Scientist: The target is an archaeal DUF4406 domain-containing protein, and the binder is a nanobody.

Target sequence: MKSVFLAGSRKFFDDIEKSVLVLKNNNINVATAGKWDNTQEDSLESEKSALLRAFKEIDRSDIVYIYAVEGHIGKTVAMEIAYAYARKKELIALHEIEDFSAQALISKVIDISELVEYCK

Starting nanobody: QVQLVESGGGLVQAGGSLRLSCAASGRLSDVYATGWFRQAPGKEREFVAVVYSRSGITDYAHSVKGRFTISRDNAKNTVYLQMNSLKPEDTAVYYCAVRVATDDDGSITYWGQGTQVTVSS

A model of the two together, with the target as the first chain:
Amino acid sequence: MKSVFLAGSRKFFDDIEKSVLVLKNNNINVATAGKWDNTQEDSLESEKSALLRAFKEIDRSDIVYIYAVEGHIGKTVAMEIAYAYARKKELIALHEIEDFSAQALISKVIDISELVEYCK
Amino acid sequence: QVQLVESGGGLVQAGGSLRLSCAASGRLSDVYATGWFRQAPGKEREFVAVVYSRSGITDYAHSVKGRFTISRDNAKNTVYLQMNSLKPEDTAVYYCAVRVATDDDGSITYWGQGTQVTVSS
């Protein structure tokens, strides 16, 4: 069974958490950067640490799934897409991504229920 | 900018209860999470509880599950921490924090100044 790193803007946090439950309920291993893991003031060091943790979770995953509601991503997700592509991970998105360069690295556009079937 | 004001701290005997309040003001539209954290003398700041703004999902540190309850009053833009069955180990400065979603997939964290909770045996 394939494992998933679920990425997306914090603007979609609640929808992402619902999707995590759907994947877990179907016995799919899923990781996110959703954990509140910073107990200190925001800093460049804490931001770097969070990004490197995301990269480590990407390395452990078979699929990186981009929760791009109406195609929206920001700069951090774009960096994660680039990293995942360089690490030869399968990149799949909820919706076609507005940023043309990021979309060029996406192999499939499918919703969460289709992703569940794909991971079986 | 978001401003946070904690209140409700104090001295209480073991087994007692306190309710902490975190009143938020400023630009609140993209706040997606409000949390409580604590720092005991000589220790690192640690997670206590979180509530997520739209879903209302909550989560707790293992050490406080069943004793502490986080809740939100949307009309007052205030988040509460009800602390029951207090233990001396709960003695700490308690901080409220919020996370605000950004357009670049991250968040900005705003912290309160903290309120002291002291639990005597």

Where is the site?

Colleague: It spans target helices and loops, mainly within S9 to K18, K35 to D42 and H72 to V77. Numbering is sequential along each chain, not by an antibody scheme. All structures and outcomes here are predicted rather than measured.

Scientist: The first trial is Y32Q in the binder's CDR1, where tyrosine rests against target R10 and F13. What happens?

Colleague: It is predicted to be very damaging. No reliable binding arrangement emerges, so I can only infer that the ring's contacts are missed.

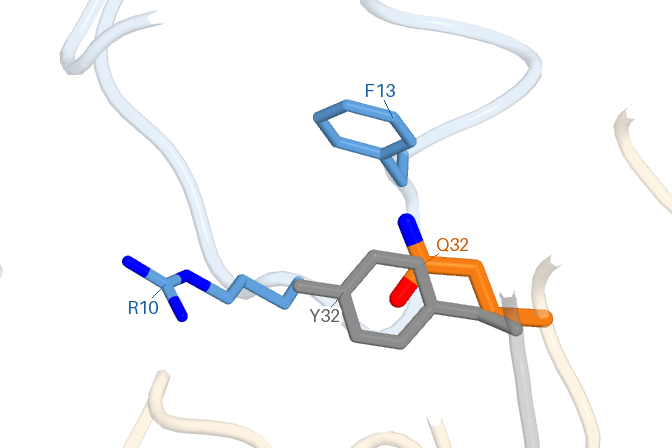
Y32Q beside target R10 and F13, with the old side chain gray, the new one orange and target residues blue. Throughout, dashed lines are the polar contacts of just the one model drawn; a bond that most other predictions lack is treated as absent in the text.

Scientist: What about D104L in CDR3? The aspartate forms a salt bridge with target K75 and hydrogen bonds with K75 and T76.

Colleague: That is expected to hurt badly. Again the binder cannot be placed with confidence, plausibly because leucine cannot pair with the lysine's charge.

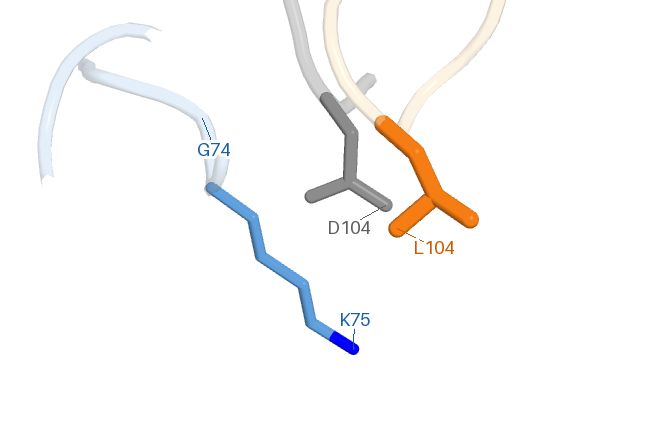
D104L with target G74 and K75.

Scientist: Next come A33V in CDR1 and Y52S in CDR2 together. The alanine touches target W36, and the tyrosine target F13.

Colleague: The pair is predicted to be advantageous and enters the working design. V33 reaches both aromatic residues, while S52 still touches F13 and hydrogen bonds to target E17. Fuller hydrophobic packing or the new polar contact could be responsible, but neither replacement can be credited alone.

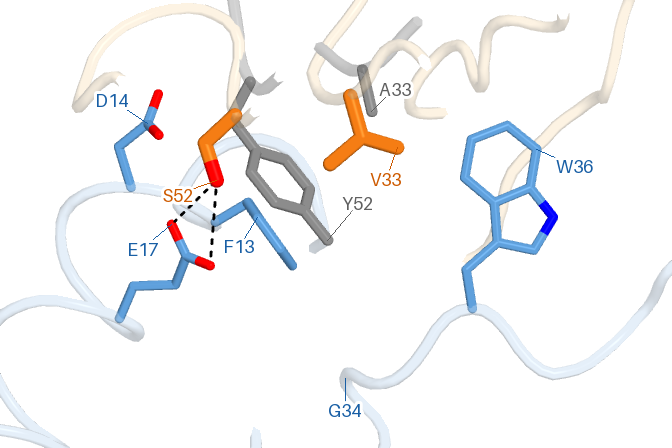
A33V and Y52S among target F13, D14, E17 and W36.

Scientist: Binder T109 in CDR3 hydrogen bonds to target D42 through both backbone and side chain. How does T109E fare?

Colleague: It is predicted to destabilize the complex, so threonine stays. Glutamate contacts target W36 instead, both D42 bonds disappear, and binder W111 loses target T39. Repulsion between the two acids is a likely cause.

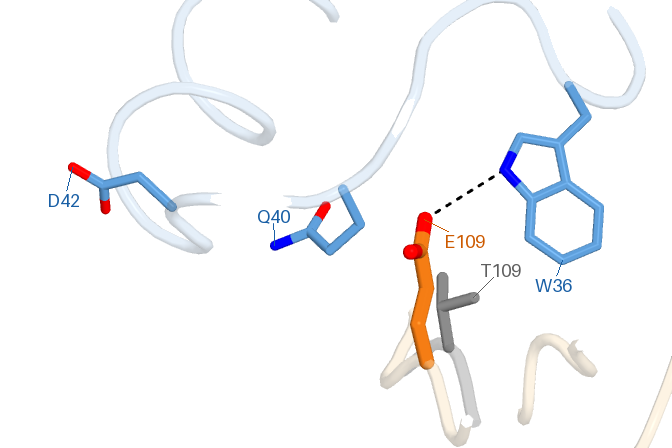
T109E with target W36, Q40 and D42.

Scientist: And S55D in CDR2, where serine hydrogen bonds to target D14 and E17?

Colleague: This replacement is expected to help, and it is carried forward. D55 keeps a backbone hydrogen bond to D14 and forms a salt bridge with target K18, while binder R54 gains one with target D15. Those pairings seem to outweigh the like charges now close together, D55 by D14 and R54 by K18.

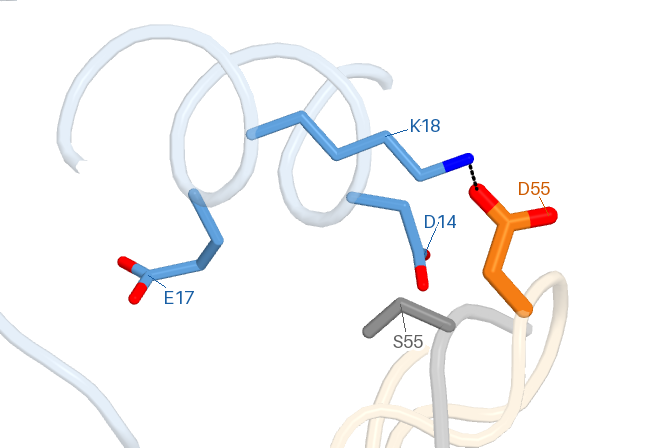
S55D beside target D14, E17 and K18.

Scientist: In CDR3, A101 lies against target R10 and K11. What does A101G do?

Colleague: It is predicted to be harmful. Glycine only grazes R10 and loses K11. The methyl group probably provides useful packing, and removing it may also loosen the loop.

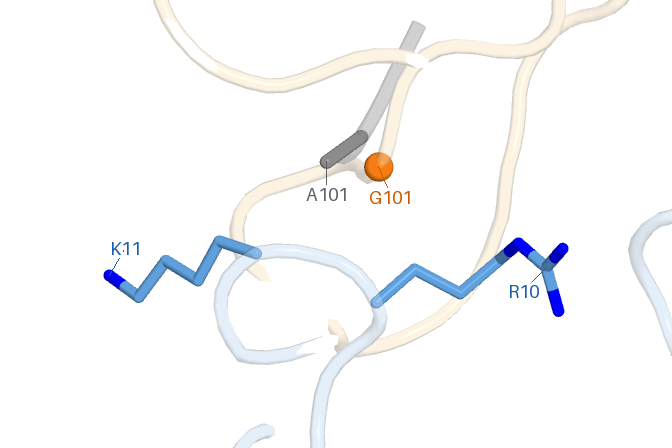
A101G with target R10 and K11.

Scientist: R99E reverses a charge in CDR3, where arginine leans on target W36. What follows?

Colleague: The reversal is expected to hurt. Glutamate still meets W36, but binder T109 loses its bonds to target D42. A negative charge may be a poor match for that acidic target loop.

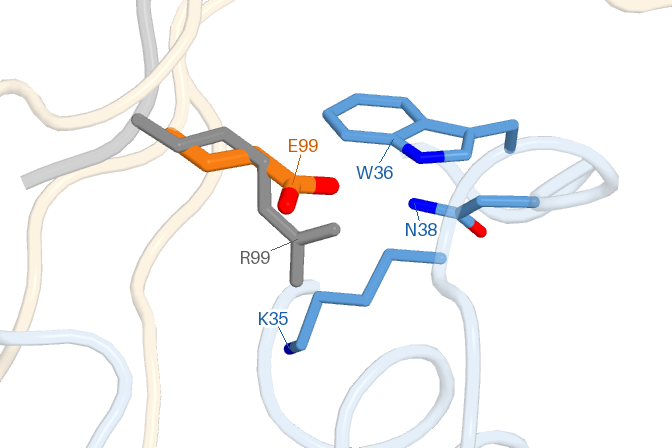
R99E near target K35, W36 and N38.

Scientist: What about Y32A, trimming away the binder ring that touches target R10 and F13?

Colleague: It is predicted to destabilize the complex greatly. Alanine hardly reaches R10 and leaves F13 altogether, suggesting that a methyl group is too small to cover this surface.

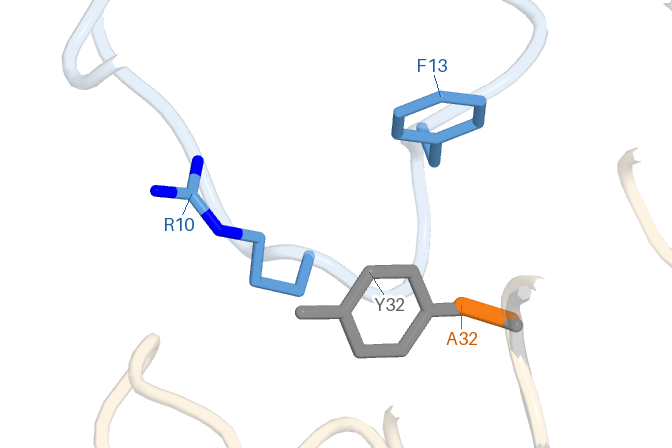
Y32A with target R10 and F13.

Scientist: And R99K, exchanging the binder arginine on target W36 for lysine?

Colleague: Lysine is predicted to stabilize the complex and joins the working design. It retains the W36 contact and adds a hydrogen bond to target N38. Binder R45 and D104 also recover hydrogen bonds to target T39 and K75, respectively. Unlike glutamate, lysine preserves the positive charge, and its smaller tip may fit better than arginine's.

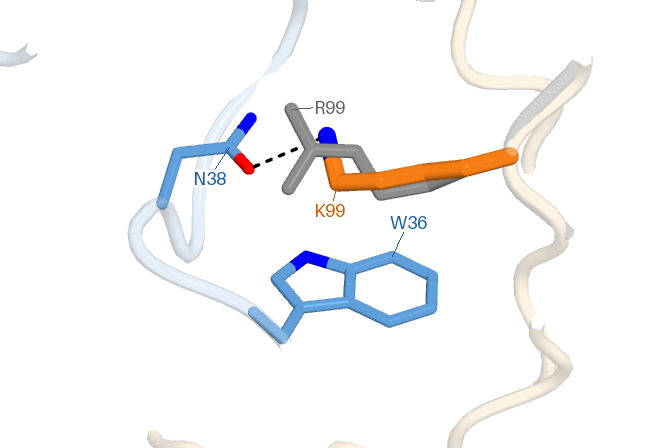
R99K beside target W36 and N38.

Scientist: A101Y puts a ring where the binder's alanine meets target R10 and K11. How does that compare?

Colleague: It is predicted to be very harmful. Y101 touches R10 but not K11, and binder Y32 loses its hold on target R10 and F13. The large ring apparently disrupts its neighbor's packing. Together with glycine, this suggests a space suited to alanine.

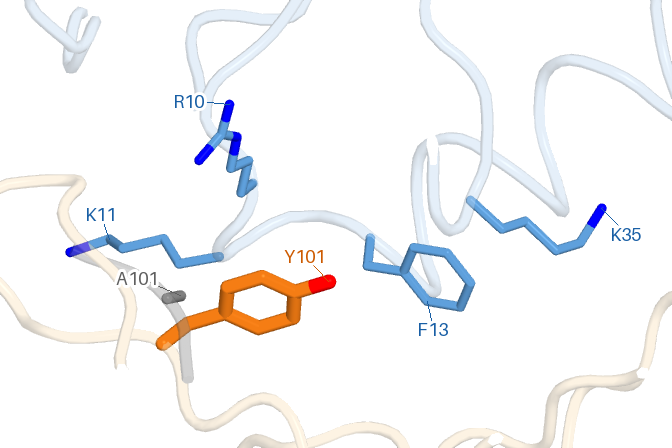
A101Y among target R10, K11, F13 and K35.

Scientist: In the working design, Y32 now hydrogen bonds to target R10 as well as lying against R10 and F13. What of Y32S?

Colleague: Serine is expected to hurt severely. It makes only a glancing contact with R10. A hydroxyl seems of little use without the ring's reach and surface.

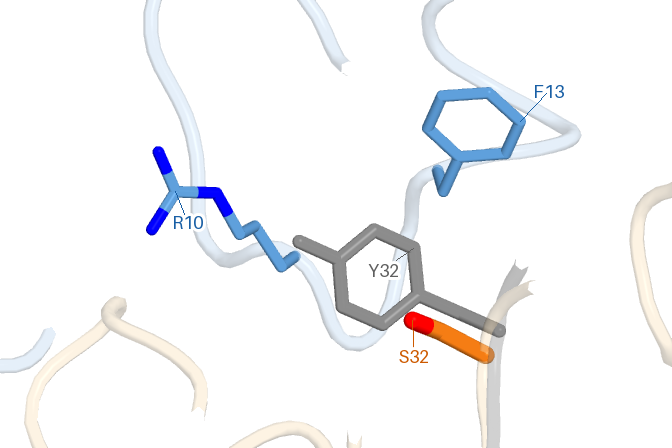
Y32S with target R10 and F13.

Scientist: D103 in CDR3 forms a salt bridge with target K11. What is the prediction for D103S?

Colleague: It is predicted to be highly damaging. The bridge disappears, serine just brushes target R10, and binder V50 and D59 lose contact with target K35. The charge pair probably helps position the binder, which a short neutral side chain cannot do as well.

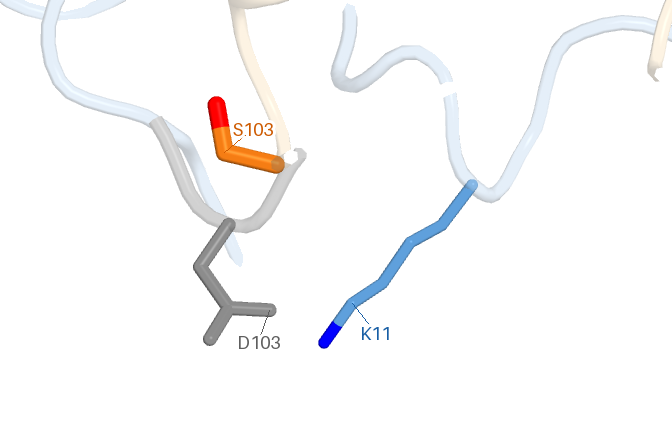
D103S beside target K11.

Scientist: How about I57Y in CDR2, where isoleucine sits against target D14?

Colleague: That is predicted to destabilize the complex strongly. Tyrosine leaves D14 to touch and hydrogen bond with target K35, and binder R54 gains a salt bridge to D14. These contacts do not explain so large a setback.

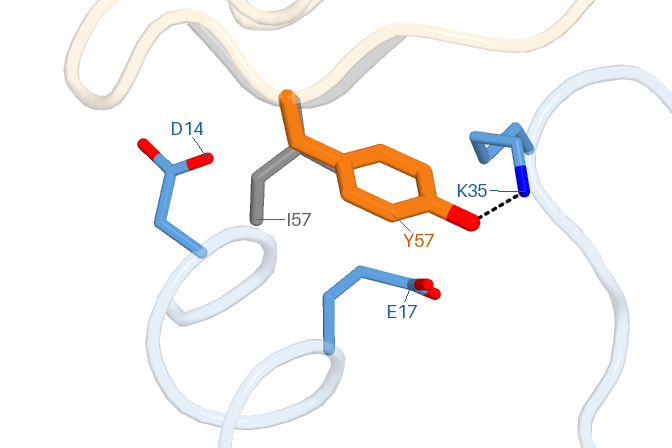
I57Y with target D14, E17 and K35.

Scientist: Now take S52Y with A101D. Binder S52 touches target F13 and currently hydrogen bonds to D14, while A101 contacts target R10 and K11.

Colleague: Together they are expected to hurt greatly. There is no dependable model of the complex to inspect. The restored tyrosine might crowd binder V33, or aspartate might fit poorly in alanine's space despite the positive charges nearby, but this trial cannot separate them.

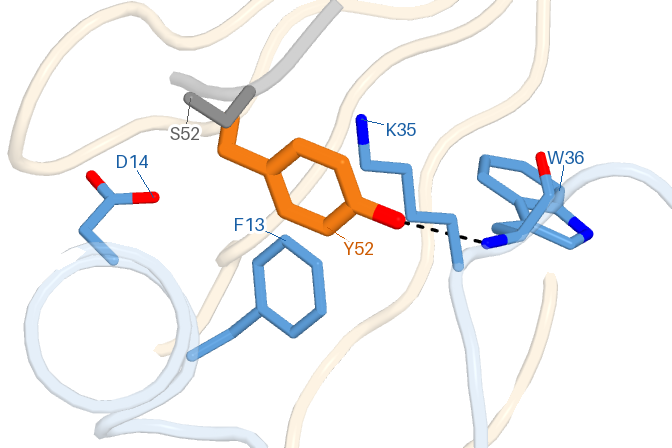
S52Y among target F13, D14, K35 and W36.

Scientist: And Y32F? The binder's tyrosine has its ring on target R10 and F13, plus that hydrogen bond to R10.

Colleague: Phenylalanine is predicted to be tolerated, with about the same result, so the working design keeps tyrosine. Both packing contacts survive without the hydrogen bond. Set beside glutamine, alanine and serine, this points to the aromatic ring as the important part.

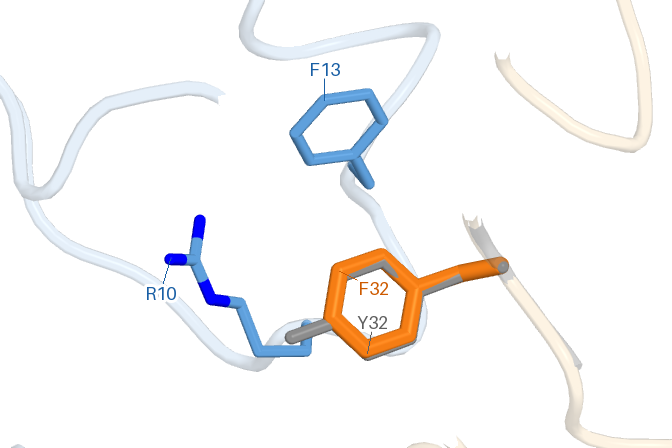
Y32F with target R10 and F13.

Scientist: Which design comes out best overall?

Colleague: The one carrying A33V, Y52S, S55D and R99K. It is predicted to be far better than the start, with a confidently modelled interface.

Final nanobody: QVQLVESGGGLVQAGGSLRLSCAASGRLSDVYVTGWFRQAPGKEREFVAVVSSRDGITDYAHSVKGRFTISRDNAKNTVYLQMNSLKPEDTAVYYCAVKVATDDDGSITYWGQGTQVTVSS

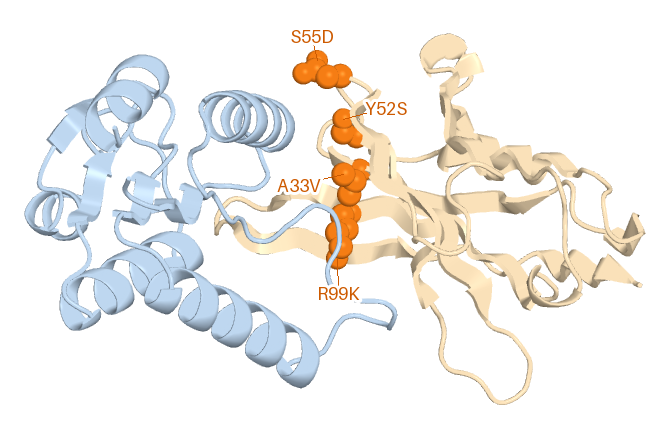
The whole final complex, with the target pale blue, the binder pale orange and side chains that differ from the start as orange spheres.

Scientist: So what does this target want from a binder?

Colleague: The predictions favor an aromatic ring at binder position 32 against target R10 and F13, with alanine nearby at 101. They favor acids facing the target's lysines: binder D55 with K18, D103 with K11 and D104 with K75. Around target F13 and W36, they prefer V33 and S52, judged as a pair, and lysine at 99, which also reaches target N38. Threonine suits 109 beside target D42, and isoleucine suits 57.

Binder D105 also hydrogen bonds to the target backbone from G74 to V77, while framework F37, R45 and W111 meet the target loop between W36 and E41, though no trial tests their importance.

The predictions argue against losing the ring at 32, neutral replacements for the acids at 103 or 104, glutamate at 99 or 109, tyrosine at 57, and either glycine or a bulky ring at 101.